The target is a YdhG-like domain-containing protein.

Target sequence: MLESTIIEEYILAQTKDIQPRLTSVYHTIKAVMPDAAEKISYQMPTFWQHRNLIHFAAFKNHIGLYPGGTATTVFADQLTGYKTGKGSIQLPNDAPLPLALITDIARWCLAHNTQA

Starting nanobody binder, numbered sequentially along the chain: EVQLVESGGGLVQPGGSLRLSCAASGFTFSDYAMSWVRQAPGKGLEWVATIDEDGDDKYYVDSVKGRFTISRDNAKKSLYLQMNSLRAEDTAVYYCARFDFEKDDGDVESAFAHRGQGTLVTVSS

Predicted starting complex, target first:
Amino acid sequence: MLESTIIEEYILAQTKDIQPRLTSVYHTIKAVMPDAAEKISYQMPTFWQHRNLIHFAAFKNHIGLYPGGTATTVFADQLTGYKTGKGSIQLPNDAPLPLALITDIARWCLAHNTQA
Amino acid sequence: EVQLVESGGGLVQPGGSLRLSCAASGFTFSDYAMSWVRQAPGKGLEWVATIDEDGDDKYYVDSVKGRFTISRDNAKKSLYLQMNSLRAEDTAVYYCARFDFEKDDGDVESAFAHRGQGTLVTVSS
């Protein structure tokens, strides 16, 4: 019998409307970092390898992605259409998910960790 | 120099309310997610709540959901925690903290190394 991971349990606890979007974000990041540990930090799904690499979470009108302030600076040109903070990106629920961009950001987070 | 100064702690009966404040200086306050963390007597540091840079997104540990409200005023460089329906288990020193993603190694101490001296909240009958 398959058991859900802690992030899969998080996704199943959200409203059914958002579960496919959350699953897409989850699988996209997991494909980049299959060896990273999965945990919940700050009530957010988290990928961890020696440190927290990236978080994501569901909110009322968007998915929040949290790759850190260096990542949002590096990717600033590709983030001009999104609301961002120092380390945070809002992915609106009413727009297509930028899965290729999420992939690139996750790759950057993983590569930055190994160089630290 | 990052400076965070908490205030508003005190002694309160169970079921009571307190409002904590934090004054920030030495960094661009509106660029950072801000958090409250707490340390109960003899315990490690526990994350309580986070608010994103513009105040739209708020996150709480399960034990305080529905009772605590985090808020911020970027013009005043201030962070707040409204605590209602206080319980004995809420007794702790409460710290205003800047979230430092670059130092987040899965340990609350590292991610919240930029924190003030704290303000004591005691909930006792």
């Amino acid at each position: 019998m398959l058991e859900s991971t802690i992030i899969e349990e998080y996704i199943l606890a959200q409203t059914k409307d958002i579960q496919p979007r959350l699953t897409s974000v989850y699988h996209t990041i997991k494909a980049v970092m299959p060896d990273a540990a999965e945990k919940i930090s700050y009530q957010m799904p988290t990928f961890w390898q020696h440190r927290n690499l990236i978080h994501f979470a569901a909110f009322k009108n968007h998915i929040g992605l949290y790759p850190g302030g260096t990542a949002t600076t590096v990717f600033a040109d590709q983030l001009t259409g999104y609301k961002t903070g120092k380390g945070s990106i809002q992915l609106p629920n009413d727009a297509p998910l930028p899965l290729a961009l999420i992939t690139d950001i996750a790759r950057w987070c993983l590569a930055h960790n190994t160089q630290a | 120099e990052v400076q965070l100064v908490e205030s508003g702690g005190g002694l309160v009966q169970p079921g009571g309310s307190l409002r904590l404040s934090c004054a920030a200086s030495g960094f661009t306050f509106s660029d950072y997610a801000m958090s409250w963390v707490r340390q109960a007597p003899g315990k490690g540091l526990e994350w309580v709540a986070t608010i994103d840079e513009d105040g739209d997104d708020k996150y709480y540990v399960d034990s305080v959901k529905g009772r605590f409200t985090i808020s911020r005023d970027n013009a005043k460089k201030s962070l707040y925690l409204q605590m209602n329906s206080l319980r004995a288990e809420d007794t702790a020193v409460y710290y205003c903290a800047r979230f430092d993603f670059e130092k987040d190694d899965g340990d609350v101490e590292s991610a919240f190394a930029h924190r003030g001296q704290g303000t004591l909240v005691t909930v006792s009958s």

Every structure and binding outcome here is a computed prediction, not a measurement.

How does predicted binding respond to the binder mutations D104→Y and D105→H?

Result: It is impaired. In the parent, CDR3 residue D104 hydrogen-bonds to target Y42, N52 and H55, while D105 rests against target R51. The mutant cannot be placed reliably, so its contacts offer no explanation. The starting design remains the parent.

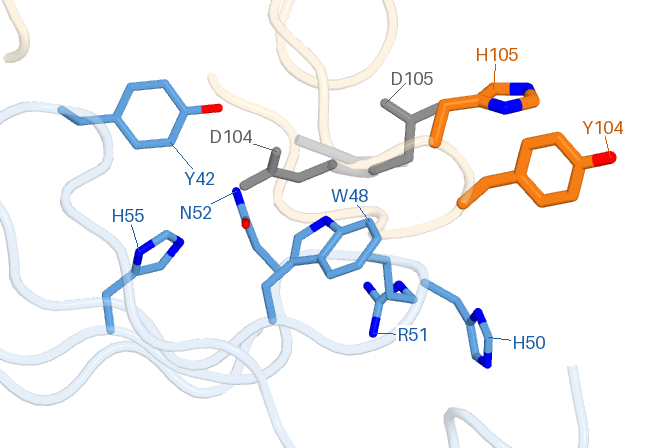
D104→Y and D105→H are overlaid on the parent's pose near target Y42, R51 and N52, with old side chains gray, new ones orange and target residues blue. Dashes in these pictures mark polar contacts in a single prediction; only those that persist from model to model count as bonds in the text.

Would the binder bind better or worse after D105→S?

Result: Better, by prediction. Position 105 trades its packing against target R51 for a backbone hydrogen bond to target W48, although binder D104 loses its bond to target H55. A small, neutral side chain may let the loop settle more comfortably. This mutant becomes the parent.

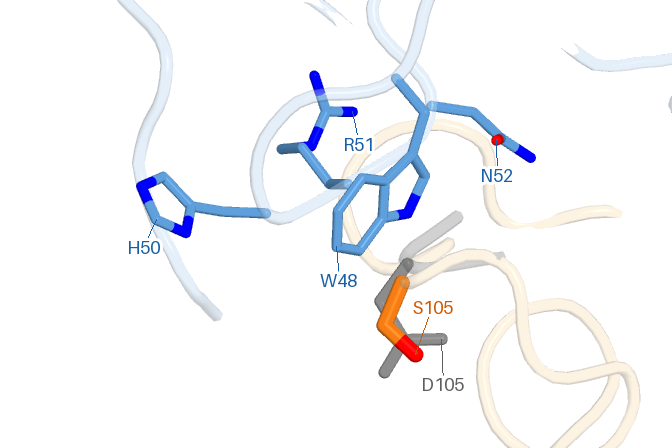
D105→S is shown beside target W48, R51 and N52.

What is the expected effect of D104→G, S105→G and S110→T?

Result: They are expected to diminish binding. The glycines only graze the target, giving up hydrogen bonds to its Y42, N52 and W48. Binder position 110 makes no lasting contact either way. Lost bonds and a looser CDR3 are plausible causes, and the parent is kept.

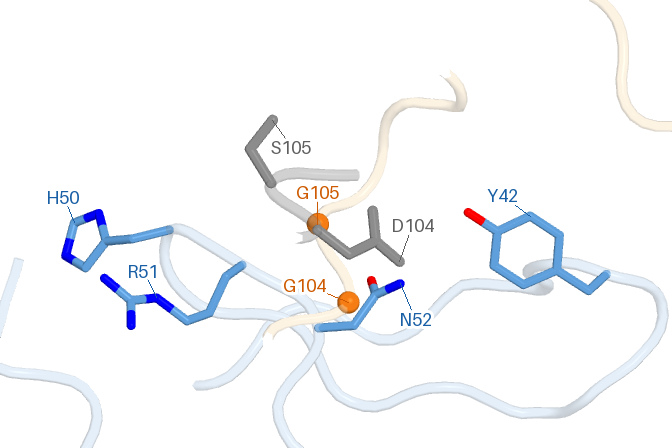
D104→G and S105→G are shown with target Y42, R51 and N52.

Weaker or stronger: the binder with D31→N, E53→D and K103→Y?

Result: Neither, in the model. In CDR1, position 31 stops packing against target K86. In CDR2, position 53 exchanges a hydrogen bond to that lysine's backbone for a salt bridge with target K83 and a bond to target Q90. Binder position 103 has no stable contact before or after. The pose shifts, gains and losses apparently cancel, and the parent stays.

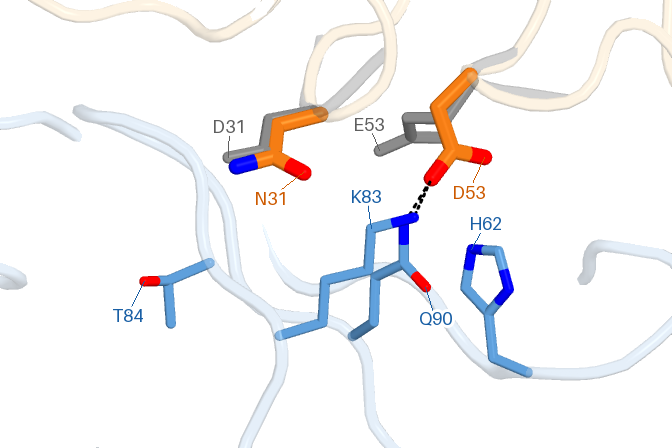
E53→D and D31→N are shown near target K83, T84 and Q90, with the parent overlaid on the new pose.

How does predicted binding respond to Y59→I?

Result: It is improved. This CDR2 position gives up a hydrogen bond to target Y66, keeps its packing against target M44 and F59, and adds target Q43. A compact, branched hydrocarbon seems to suit this largely nonpolar patch better than tyrosine does. The mutation is carried forward.

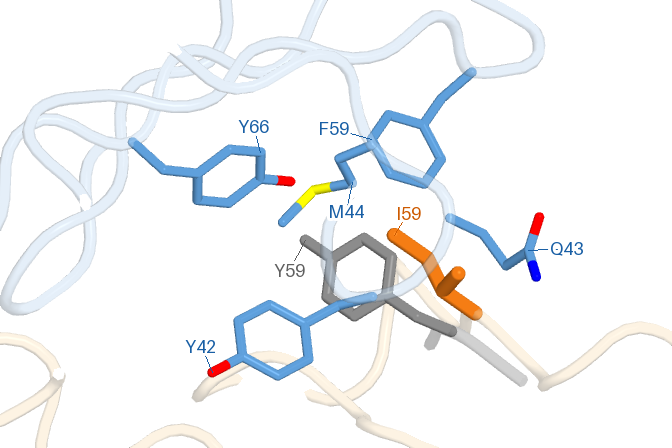
Y59→I is shown among target Q43, M44, F59 and Y66.

Would the binder bind better or worse after D104→A, S105→G and A113→P?

Result: Worse, the prediction suggests. Binder A104 still touches target Y42 and bonds through its backbone to target N52, but a methyl group cannot replace aspartate's side-chain hydrogen bonds. The backbone at 105 switches from target W48 to K39, and binder position 113 stays off the interface. The missing carboxylate may matter, though the mutations are not separated here. The parent is retained.

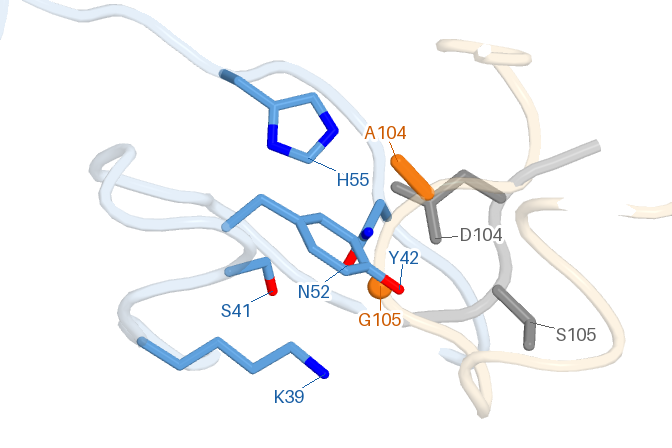
D104→A and S105→G are shown near target K39, Y42 and N52, with the parent overlaid on the new pose.

What is the expected effect of D52→M and F101→I?

Result: They are expected to enhance binding. In CDR2, D52 hardly reaches target Q90, whereas M52 lies against target F59 and Y66. In CDR3, I101 keeps target G68 and gains Y66, but loses target H55, P67 and a backbone bond to R51. Methionine's flexible, nonpolar chain plausibly suits the aromatic rings, though neither mutation can be credited alone. Both enter the parent.

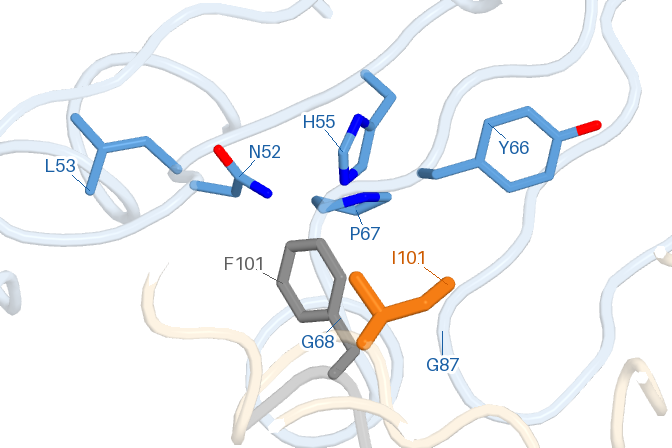
F101→I is shown with target H55, Y66, P67 and G68.

Weaker or stronger: the binder with G106→R?

Result: Weaker, as modelled. Arginine leans on target W48, which glycine only brushes, but the backbone bonds from binder D104 to target N52 and from binder S105 to target W48 disappear. Glycine may permit a loop shape that those bonds need. The parent is unchanged.

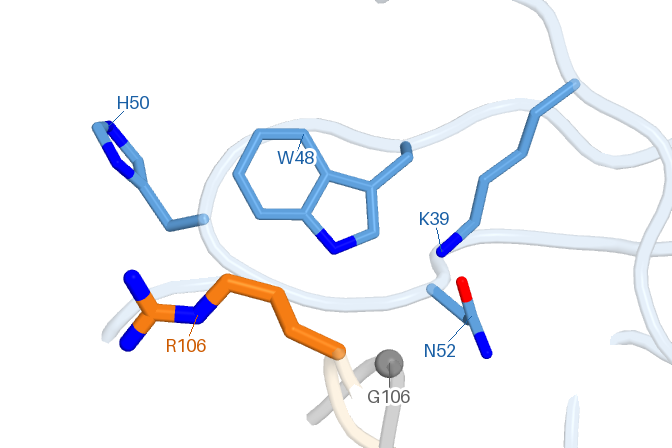
G106→R is shown beside target K39, W48 and N52.

How does predicted binding respond to I101→L, S105→D and V108→P?

Result: It is impaired. Leucine keeps target Y66 and swaps target G68 for H55, while proline loses valine's faint contact with target Y42. Aspartate at 105 forfeits the backbone bond to target W48. That reversal probably contributes, since serine has already outperformed aspartate as a lone mutation. The parent stands.

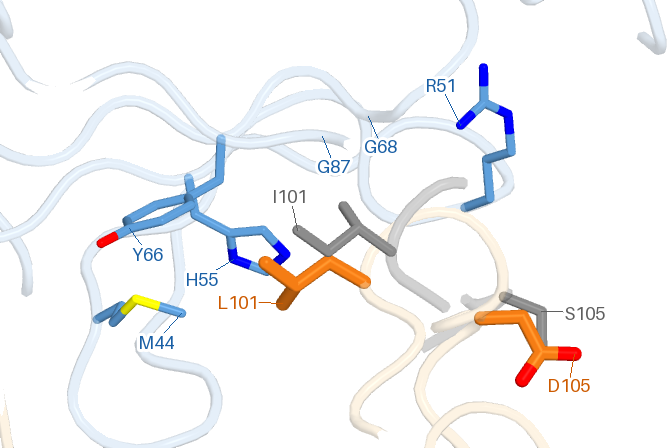
I101→L and S105→D are shown with target R51, H55, Y66 and G68.

Would the binder bind better or worse after D54→Y, I101→F and E102→D?

Result: Better, according to the prediction. In CDR2, Y54 sacrifices a salt bridge with target K83 and a bond to target Q90, but lies along target K83 and T84 and hydrogen-bonds to the latter's backbone. The restored binder F101 meets target H55, Y66 and G87. The shorter D102 preserves glutamate's bonds to target G69 and T70, in a helix. Broader aromatic packing may explain the gain, but the individual shares are unknown. All three mutations are carried forward.

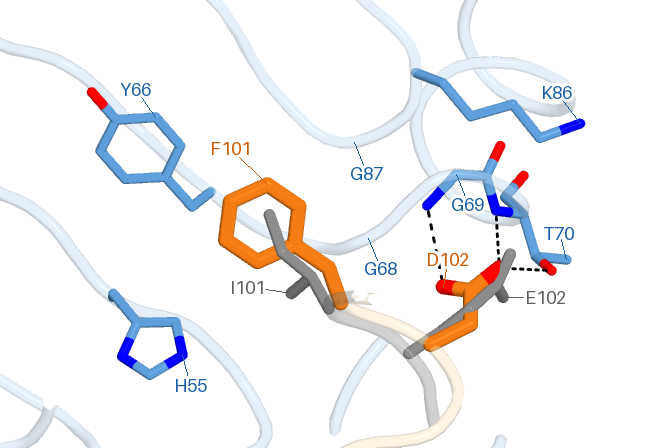
E102→D and I101→F are shown with target H55, Y66, G69 and T70.

What is the expected effect of F101→Y, D104→T and F112→V?

Result: They are expected to diminish binding greatly. Threonine loses aspartate's bonds and packing with target Y42 and N52, and valine no longer reaches target Y42. Binder Y101 exchanges target H55 for G68. Removing two supports from target Y42 at once may account for the size of the drop. The parent is kept.

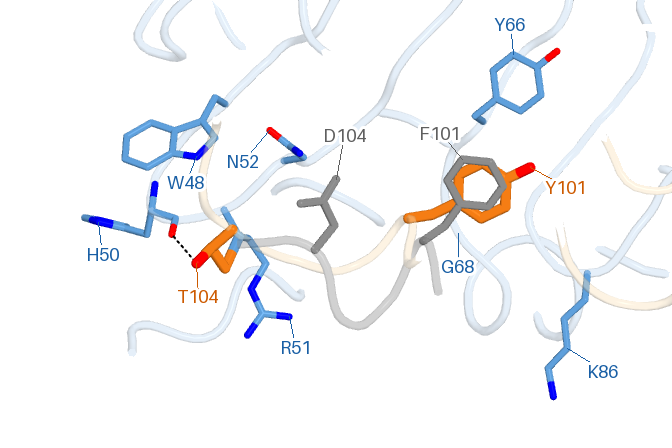
F101→Y and D104→T are shown near target R51, N52, Y66 and G68.

Weaker or stronger: the binder with Y54→D and I59→Y?

Result: Much weaker, by prediction. Binder D54 recovers its salt bridge with target K83, and binder Y59 its bond to target Y66. However, the contacts with target T84 vanish, binder D56 loses its links to target K83 and Q90, and binder M52 leaves target M44. The restored polar contacts seem to come at their neighbours' expense. Neither reversal is kept.

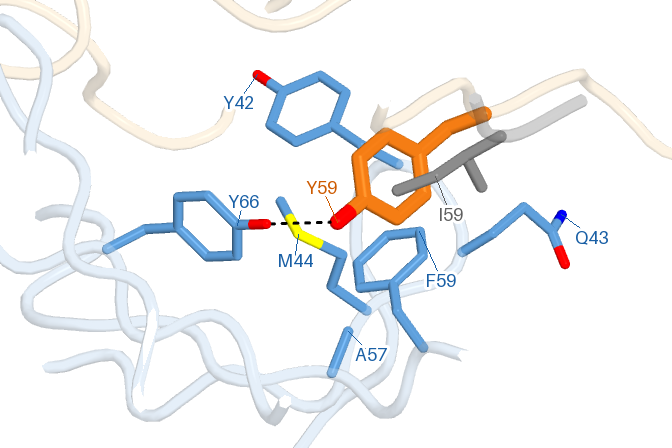
I59→Y is shown among target Q43, M44, A57, F59 and Y66.

How does predicted binding respond to D104→S?

Result: It is impaired. Serine bonds to target H55 and, through its backbone, to target N52, but loses the bond to target Y42 and the packing against both Y42 and N52. This lone mutation suggests that a small hydroxyl group cannot stand in for the carboxylate. The parent keeps D104.

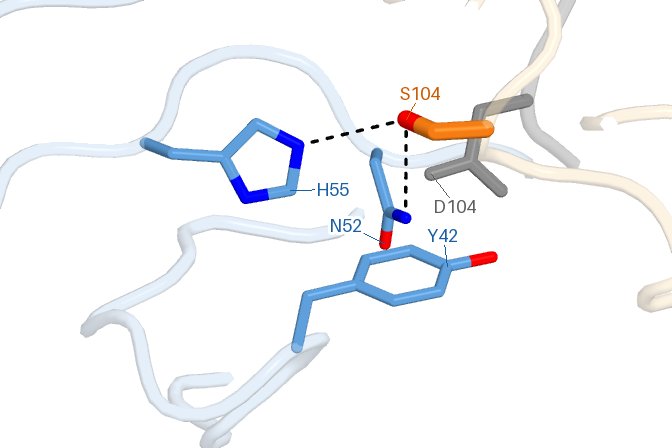
D104→S is shown with target Y42, N52 and H55.

Would the binder bind better or worse after E53→H, F99→I and D102→H?

Result: Worse, in the model. Binder H53 loses target G85 and S88, while I99 still touches target Y42. Binder H102 abandons target G69 and T70 for R51 and N52, perhaps because histidine is less suited than a carboxylate to accepting backbone hydrogen bonds. The pose also shifts, breaking CDR1 contacts with target K86, so the cause is hard to localise. The parent stays.

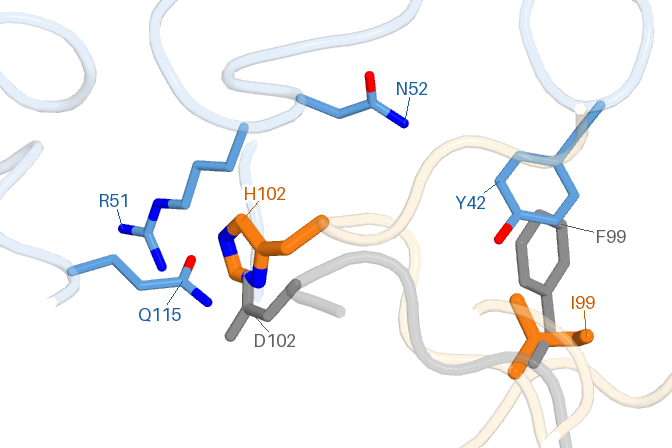
D102→H and F99→I are shown near target Y42, R51 and N52, with the parent overlaid on the new pose.

What is the expected effect of Y54→H, I59→W and S105→Y?

Result: They are expected to diminish binding. Histidine loses tyrosine's hold on target K83 and T84. Tryptophan additionally reaches target A57 and Y66, but binder M52 and D57 lose packing against target M44 and H62 respectively, possibly through crowding. Binder Y105 retains the backbone bond to target W48 and touches target R51, so the visible losses lie in CDR2. The parent is retained.

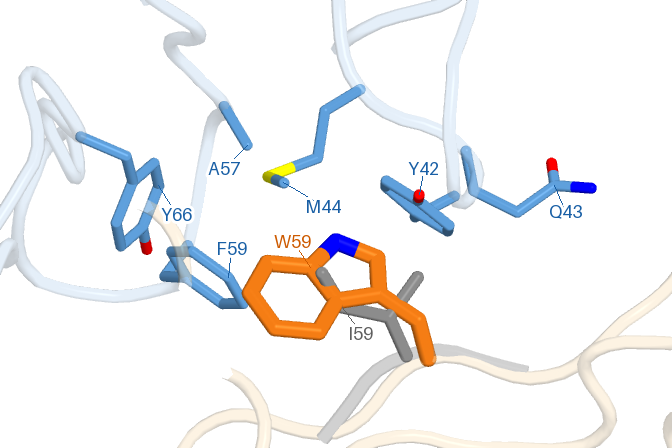
I59→W is shown among target Q43, M44, A57, F59 and Y66.

The best design overall carries D52→M, D54→Y, Y59→I, E102→D and D105→S, and is predicted to bind far better than the starting nanobody.

Its sequence: EVQLVESGGGLVQPGGSLRLSCAASGFTFSDYAMSWVRQAPGKGLEWVATIMEYGDDKIYVDSVKGRFTISRDNAKKSLYLQMNSLRAEDTAVYYCARFDFDKDSGDVESAFAHRGQGTLVTVSS

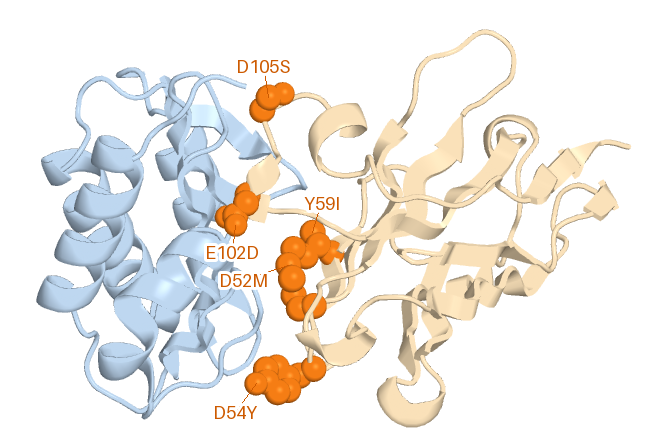
The final complex is shown with the target pale blue, the binder pale orange and side chains that differ from the start as orange spheres.

Against this target, the predictions favor a CDR3 with aspartate at 104 to bond with target Y42 and N52, and an acidic residue at 102 facing target G69 and T70. Serine at 105 and glycine at 106 appear to support the backbone bond to target W48. The best design also sets binder W47, F99 and F112 against target Y42, and binder F101 against target H55 and Y66.

In CDR2, they favor isoleucine at 59 against target Q43, M44 and F59. Methionine at 52 near target Y66 and tyrosine at 54 along target K83 and T84 also look suitable, though both are tested only alongside other mutations. The predictions argue against replacing binder D104, or placing aspartate at 105, arginine at 106 or a large aromatic at 59. They also caution against gaining one contact at the cost of those its neighbours already make.